# Editing a minibinder against a Bradyrhizobium DUF2380 protein

A tyrosine on one of the target's strands offered a binder both an aromatic ring to lean on and a backbone to pair with. The target was a DUF2380 domain-containing protein from Bradyrhizobium, possibly a single domain of it, and the binder was a 63-residue miniprotein.

Target sequence: MRHSSILHAVTTAGLLLGTSLIADASAETASHALAVSVDDFKYRDTSNEPTDQTAVHEKRLRAFMTALRDDVTADHRFKLVPSSCASNCPTDGPMLRDRLRAASLAGAQILIIGGFHKMSTLVQFAQTVAIDAKSQRIVFRKYFQFRGDNDEAWQRAERFVSEDVRDRLLESRSQQ

Starting binder sequence: MSIFDPWGFHKLDDEDDPNVTFEEVSPNVRVMRLYDDEVGRNYLFIYTKQPDGTIDVRRIDLD

Modelled complex:
């Protein structure tokens, strides 16, 4: 295995010790990069705050989505497949199945979807879902919550999602 | 390797907040009591893990 560090861990029942770490060859990494498409997350606000926050939330969601896509693009273990979904991307039912087929045809192995729900001024509830576009099986689903509706809180949420998504996807891949 | 919450649920903030309490009522039900000082209301959030693994969140207005 000339580039044995490229081909990943031994997938034996001898789990942790078999997860060899060494990958070399950016070119081979690029050819083995996991193809990921990321749809815009949904945002829902039922906090009952009297101020109309629609424009602020749209701006923060755009920043979140840009940062997440940038993080995927910058990580050579992944490659970003542009999303063909412009807005109101489906998250369930037959429309999601159709979206997954379209993502697969566009070359994505994984579709990332998610959403935020502001349920009070203090706490936001959220989820991220990674789906195998061909099999349509959920690879992982993460629920999380964070405090605050400000730039710093949204940046913490972005860092968490970016790291968690990348870690979970690589973990799933090493178990194949 | 990390130890995961069986629900796959993560709280990003560990800060102590006197307006928030959080407890597990049963293996499939968790409850958060929140005083929302922006609107002066007490809420109860009930998190229910469904058989399909999704989490339903209900808000109950206590005031």
């Amino acid at each position: 295995m000339r580039h044995s560090s490229i081909l990943h861990a031994v997938t034996t029942a001898g789990l942790l010790l078999g997860t060899s770490l060494i990958a070399d060859a950016s070119a081979e990494t690029a050819s083995h990069a996991l193809a990921v498409s990321v749809d815009d997350f949904k945002y829902r606000d039922t906090s009952n705050e009297p101020t109309d926050q629609t424009a602020v939330h749209e701006k923060r969601l755009r920043a979140f989505m840009t940062a997440l896509r940038d993080d995927v693009t910058a990580d050579h273990r992944f490659k970003l497949v542009p999303s063909s979904c412009a807005s109101n991307c489906p998250t369930d039912g037959p429309m999601l199945r159709d979206r997954l087929r379209a993502a697969s045809l566009a070359g994505a192995q994984i579709l990332i979807i998610g959403g935020f729900h502001k349920m009070s001024t203090l706490v936001q509830f959220a989820q991220t879902v990674a789906i195998d576009a061909k099999s349509q099986r959920i690879v992982f689903r993460k629920y999380f919550q964070f405090r605050g509706d400000n730039d710093e809180a949204w940046q913490r949420a972005e860092r968490f999602v970016s790291e968690d998504v990348r870690d979970r996807l690589l973990e799933s891949r090493s178990q194949q | 390797m990390s130890i995961f919450d069986p629900w796959g649920f993560h709280k990003l903030d560990d800060e102590d907040d006197p307006n928030v309490t959080f407890e597990e009522v049963s293996p499939n039900v968790r409850v958060m009591r929140l005083y929302d000082d922006e609107v002066g209301r007490n809420y109860l959030f009930i998190y229910t893990k469904q058989p399909d693994g999704t989490i339903d969140v209900r808000r109950i207005d206590l005031d």

All structures and binding outcomes here were predicted by a model, not measured.

In the starting complex, the binder's first strand paired with that tyrosine, Tyr143, and with target Gln145. The following binder loop reached target Phe146, Arg147 and the helix carrying Arg156 and Phe160, while later binder strands covered the target's stretch from Met119 to Phe125. Each variant was compared with the parent sequence, meaning the best design up to that point.

## 1. F9M

Binder Phe9, in the first strand, rested against target Tyr143 and Gln145. With methionine in its place, the variant underperformed the parent sequence in silico. The model gave no reliable placement for it, but a flexible chain may have been a poor substitute for a flat ring against the target strand.

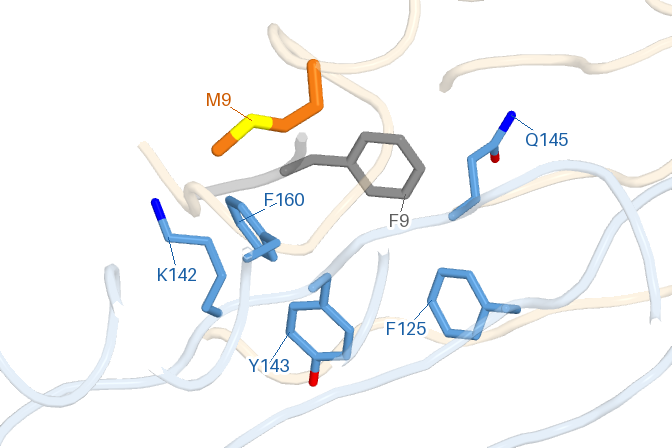
F9M is overlaid on the parent's pose near target Tyr143 and Gln145, with the old side chain gray, the new one orange and target residues blue. Each close-up shows one of several predicted models, with close polar atoms joined by dashes; the text counts only contacts that most of the models share.

## 2. I55E

Glutamate replaced binder Ile55, a fifth-strand residue that lay against target Tyr143 and hydrogen-bonded to it through the binder backbone. In silico, the variant underperformed. Its binding geometry was uncertain, though a likely cost was putting a charge where a hydrocarbon side chain had met the tyrosine ring.

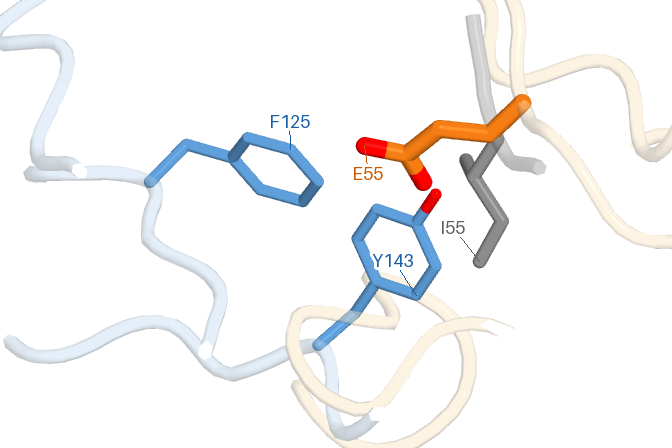
I55E is superimposed on the parent's pose beside target Phe125 and Tyr143.

## 3. F45L

In the binder's fourth strand, Phe45 contacted target Met119. Changing it to leucine gave a variant that underperformed in silico and could not be placed with confidence. Methionine often associates well with aromatic rings, so the smaller leucine may have offered it too little surface.

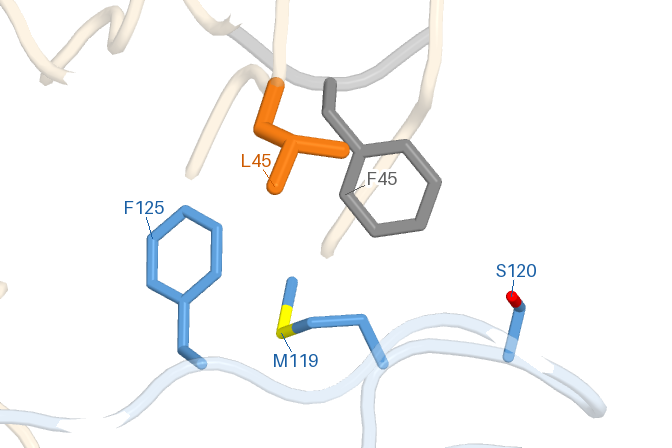
F45L is shown with target Met119, Ser120 and Phe125.

## 4. F9V

This edit put valine at binder position 9, where the phenylalanine had touched target Tyr143 and Gln145. The parent sequence outperformed it in silico. No dependable new contacts emerged. Valine generally suits strands, so the result suggested that the ring's size or shape mattered more than strand preference.

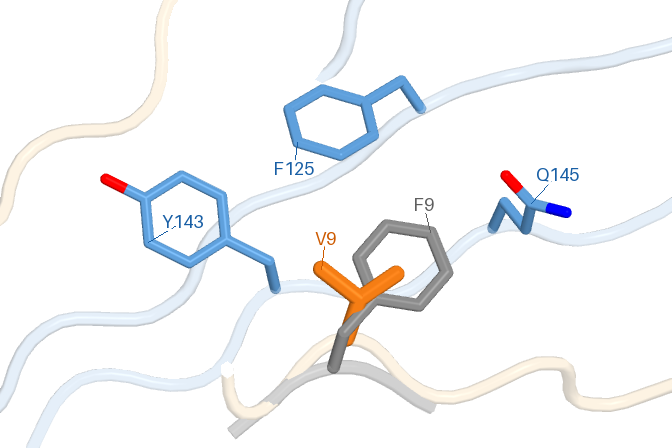
F9V appears alongside target Phe125, Tyr143 and Gln145.

## 5. D13P

Binder Asp13, in the loop after the first strand, touched target Phe146 and Arg147, hydrogen-bonded to the Arg147 backbone and formed a salt bridge with target Arg156. Proline at this position underperformed in silico, and the complex was left unresolved. Proline lacks an amide hydrogen and restricts the backbone, either of which could have disturbed the loop, quite apart from the lost charge.

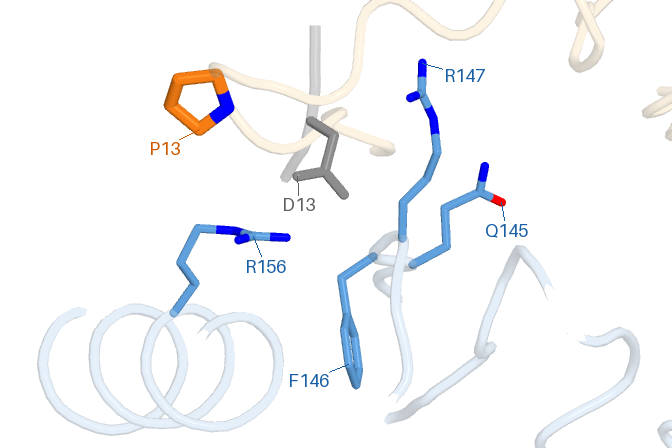
D13P is laid over the parent's pose with target Phe146, Arg147 and Arg156.

## 6. R59L

From the binder's fifth strand, Arg59 hydrogen-bonded to the backbone of target Thr46 and Met119, both in loops. The leucine variant underperformed in silico. Its position on the target was unclear, but a leucine side chain cannot donate hydrogen bonds, and losing that link to the loops was the probable cause.

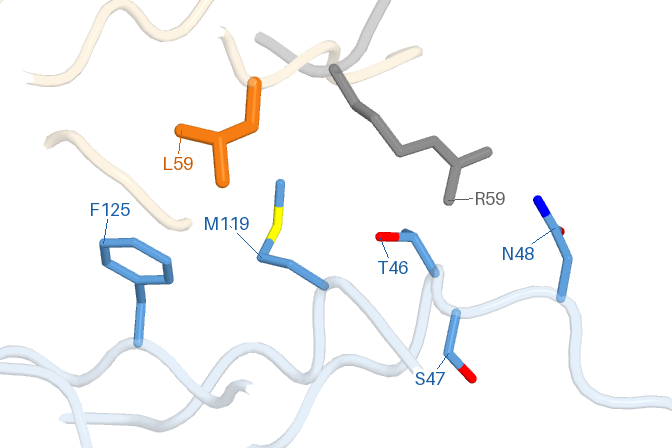
R59L is drawn with target Thr46, Ser47, Asn48 and Met119.

## 7. D13E

Glutamate lengthened binder Asp13 by a methylene group, keeping the charge that had paired with target Arg156 beside Phe146 and Arg147. The variant roughly matched the parent sequence in silico and was not carried forward. The position seemed to tolerate extra length, although the modelled complex was too uncertain to show whether the salt bridge survived.

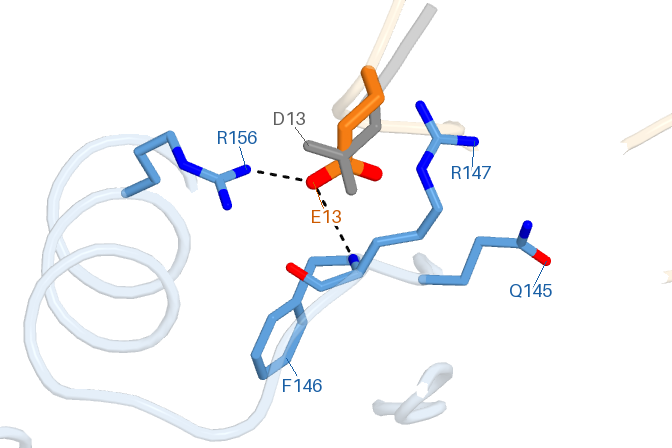
D13E is shown among target Gln145, Phe146, Arg147 and Arg156.

## 8. T54M

Binder Thr54, in the fifth strand, only grazed target Arg141 and Tyr143. Methionine there underperformed in silico, with no trustworthy structure to inspect. Such marginal contacts did not explain the result. One possibility was that threonine, branched next to the backbone, helped hold the binder's own strand in shape.

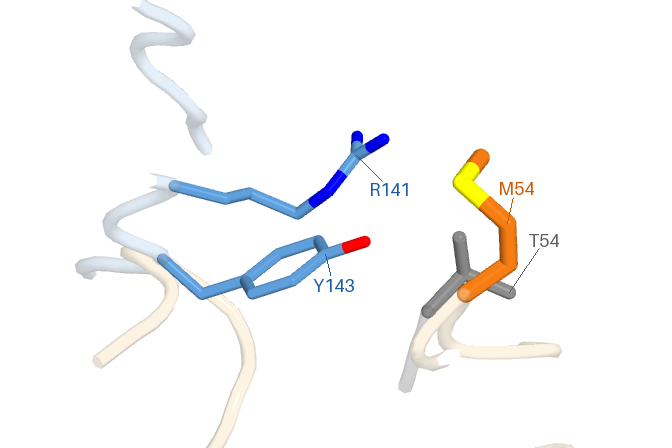
T54M is overlaid on the parent's pose next to target Arg141 and Tyr143.

## 9. D13W

Bulky, neutral tryptophan took the place of binder Asp13, the partner of target Phe146, Arg147 and Arg156. In silico, this variant performed about level with the parent sequence, which was retained. The ring could not be located reliably. Alongside the glutamate and proline results, this suggested that the charge was dispensable in this background and that proline's penalty arose in the backbone.

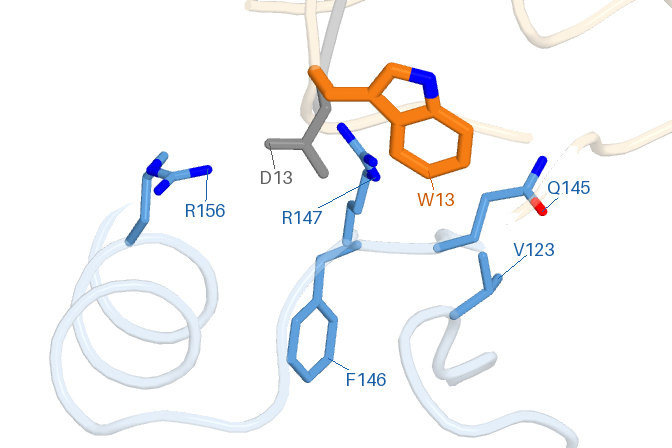
D13W appears with target Val123, Phe146, Arg147 and Arg156.

## 10. H10E

Binder His10, in the first strand, made backbone-to-backbone hydrogen bonds with target Tyr143 and Gln145 and leaned on target Phe160. The glutamate variant outperformed the starting design in silico and became the parent sequence.

Glu10 kept those contacts and added a salt bridge to target Lys142, which probably reinforced the strand pairing with a complementary charge. Elsewhere, binder Asp13 gained a salt bridge to target Arg147, binder Asp36 met target Leu122, and binder Arg59 hydrogen-bonded to the backbone of target Ser47. In exchange, binder Leu12 lost touch with target Ala157, and hydrogen bonds disappeared between binder Glu15 and target Arg147 and between binder Asp36 and the backbone of target Thr121.

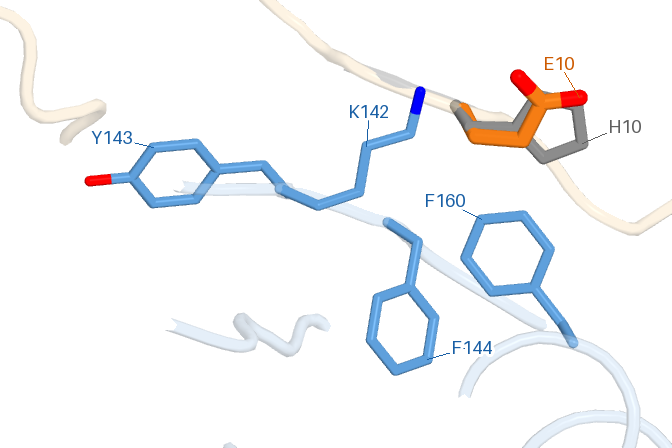
H10E is shown with target Lys142, Tyr143, Phe144 and Phe160.

## 11. F9L

In the parent sequence now carrying H10E, binder Phe9 lay against target Phe125 as well as Tyr143 and Gln145. Leucine in its place underperformed by a wide margin in silico and yielded no settled binding mode. Methionine, valine and leucine had all fallen short, implying that this aromatic patch favored a ring over hydrophobicity alone.

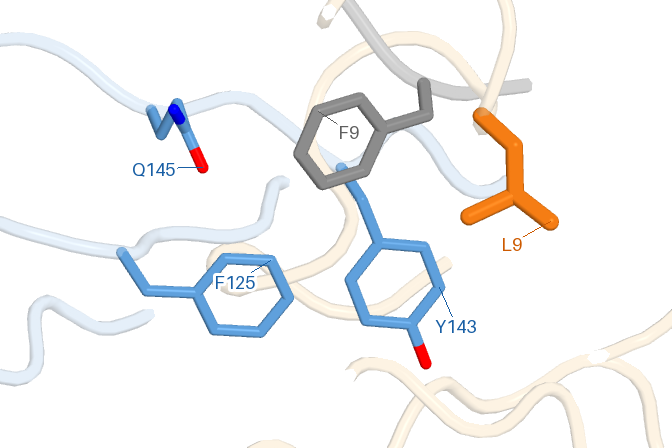
F9L is superimposed on the parent's pose with target Phe125, Tyr143 and Gln145.

## 12. K11L

Leucine replaced binder Lys11, a first-strand residue that rested on target Gln145. The variant strongly outperformed the parent sequence in silico, so H10E/K11L was carried forward.

Leu11 still contacted Gln145, and binder Leu12 now pressed against that residue too. Binder Glu38 settled against target Thr121 and Leu122, while binder Asp36 lost its remaining hydrogen bond to Thr121. These modest shifts did not fully explain so large a gain. Leucine may have given the paired strands firmer nonpolar cover, and removing a positive charge may have helped near a target strand bearing Lys142 and Arg147.

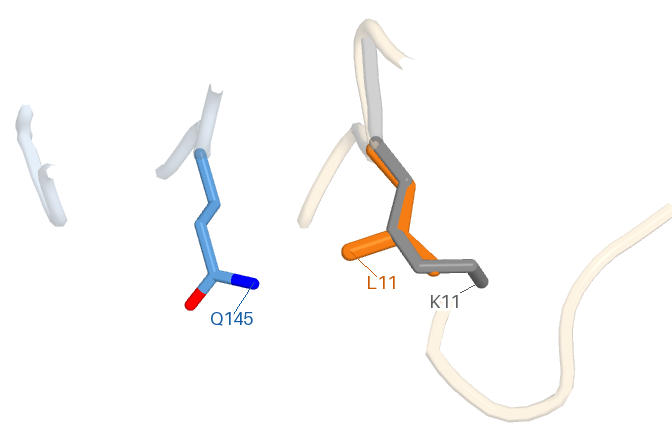
K11L is drawn beside target Gln145.

## 13. E10R

Arginine reversed the charge of binder Glu10, which had formed a salt bridge with target Lys142, paired with the backbone of Tyr143 and Gln145, and touched Phe160. In silico, the variant underperformed heavily. Although no credible arrangement emerged, repulsion from Lys142 was a reasonable inference. It fitted the whole series, in which glutamate did better than both the largely neutral histidine and the positive arginine.

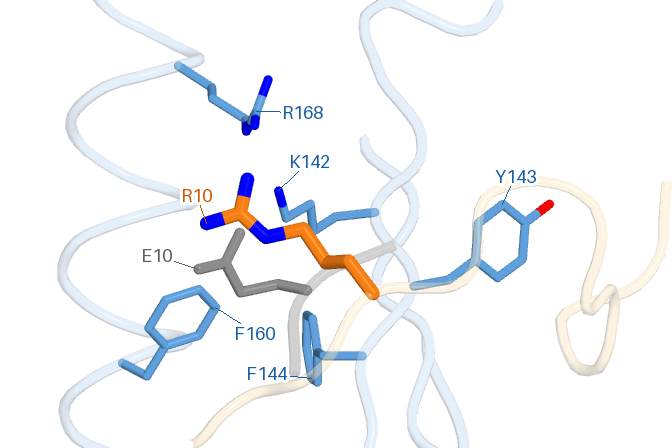
E10R appears with target Lys142, Tyr143, Phe160 and Arg168.

## 14. F45D

Binder Phe45, which by now covered target Val123 as well as Met119, was changed to aspartate. The parent sequence far outperformed this variant in silico. Its contacts could not be established, but a short, charged side chain would be expected to cover this nonpolar patch poorly. As with leucine at this position, the loss of the broad ring was probably costly.

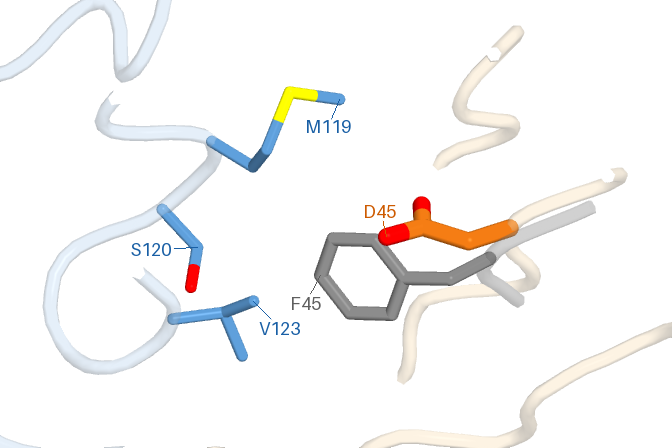
F45D is laid over the parent's pose near target Met119, Ser120 and Val123.

## 15. I55V

Valine trimmed a single carbon from binder Ile55, which sat against target Phe125 and Tyr143 and kept a backbone hydrogen bond to the latter. The variant underperformed sharply in silico, and its docking was ambiguous. Valine preserved both branching and hydrophobicity, so isoleucine's full nonpolar reach toward the rings seemed to matter, something glutamate had also failed to supply.

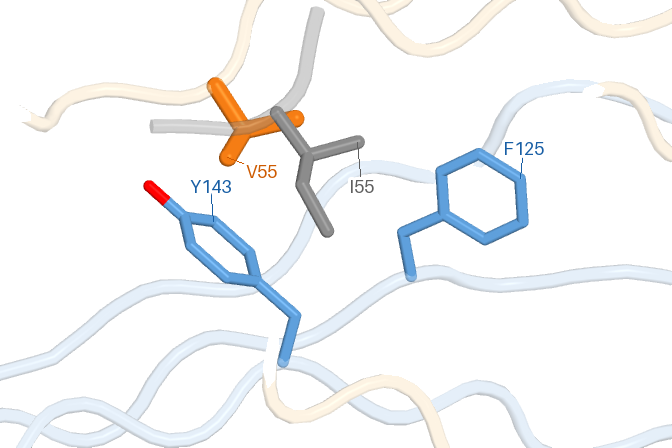
I55V is shown next to target Phe125 and Tyr143.

## 16. L12Y

Binder Leu12, just past the first strand, nestled among target Phe144, Gln145, Phe146 and Phe160 and paired with the Gln145 backbone. Tyrosine there greatly underperformed in silico. The binder adopted a different pose, with Tyr12 against target Lys142 and Tyr143 and hydrogen-bonded to the Tyr143 backbone. The larger, hydroxyl-bearing ring probably did not fit the space leucine had filled between the phenylalanines.

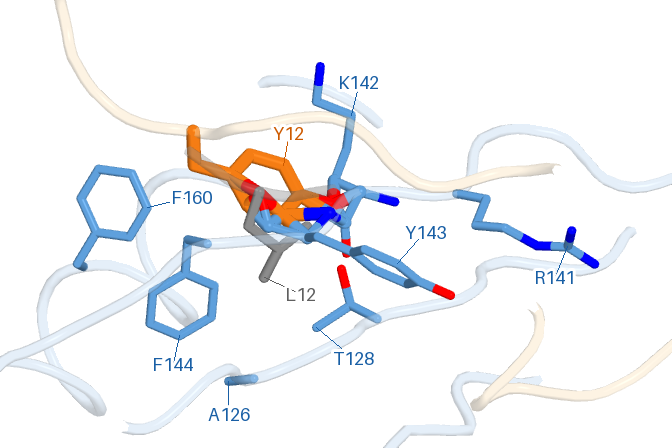
L12Y is shown with the parent binder laid onto the variant's pose, near target Lys142, Tyr143, Phe144 and Phe160.

## 17. D14S

Serine replaced binder Asp14, a loop residue that only brushed target Arg147. In silico, the variant underperformed by a large margin. Ser14 made no consistent target contact, and packing was lost between binder Leu12 and target Gln145, binder Met32 and target Val123, and binder Glu38 and target Thr121. The aspartate's own faint contact did not account for this. It may have shaped the loop or supplied longer-range attraction to the target's arginines.

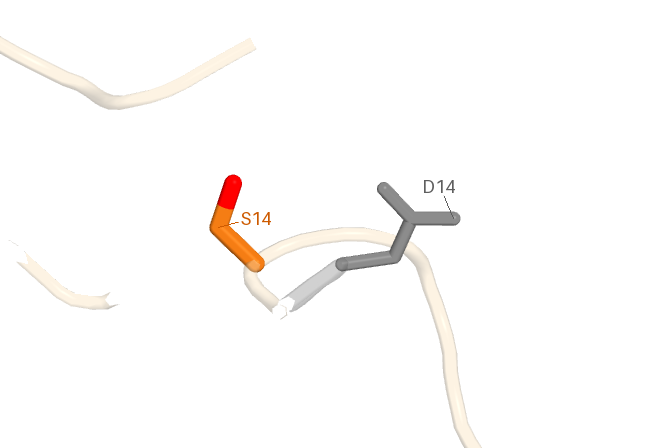
D14S is shown with no target residue close enough to be drawn.

## The final design

The best design overall was H10E/K11L, which far outperformed the starting sequence in silico and had a confidently predicted interface.

Final binder sequence: MSIFDPWGFELLDDEDDPNVTFEEVSPNVRVMRLYDDEVGRNYLFIYTKQPDGTIDVRRIDLD

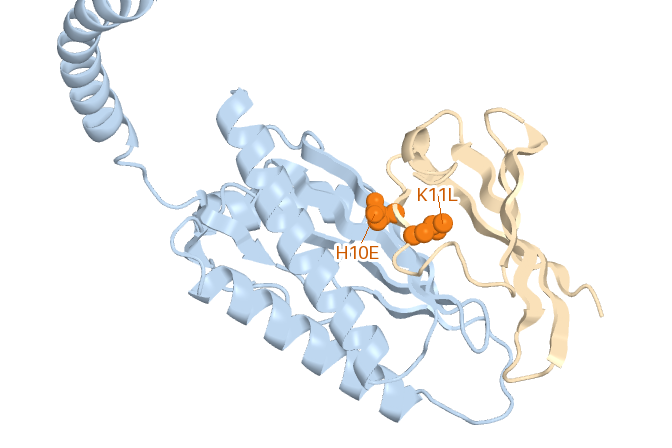
The whole final complex is shown with the target pale blue, the binder pale orange and the H10E/K11L side chains as orange spheres.

## What this target wants from a binder

The predictions favored a binder strand paired with the backbone of target Tyr143 and Gln145, with a particular side chain at each step. Binder position 9 did best with phenylalanine against target Phe125 and Tyr143, and position 10 with an acid facing target Lys142. Position 11 preferred leucine to lysine over target Gln145, and position 12 preferred leucine to tyrosine among target Phe144, Phe146 and Phe160.

Beyond that strand, they favored an aromatic ring at binder position 45 over target Met119 and Val123, isoleucine at 55 against target Phe125 and Tyr143, and arginine at 59 to donate hydrogen bonds to the target's loop backbones. Binder position 13 tolerated glutamate or tryptophan in the starting background, though neither gave a well-defined complex. Binder Asp14 and Thr54 were worth keeping despite their slight contact with the target.

The predictions argued against positive charge at binder positions 10 and 11, acids on the nonpolar patches at 45 and 55, proline at 13 and a bulky polar ring at 12. They also disfavored seemingly mild hydrophobic swaps at 9, 45 and 55, where side-chain size and shape appeared to count along with nonpolar character.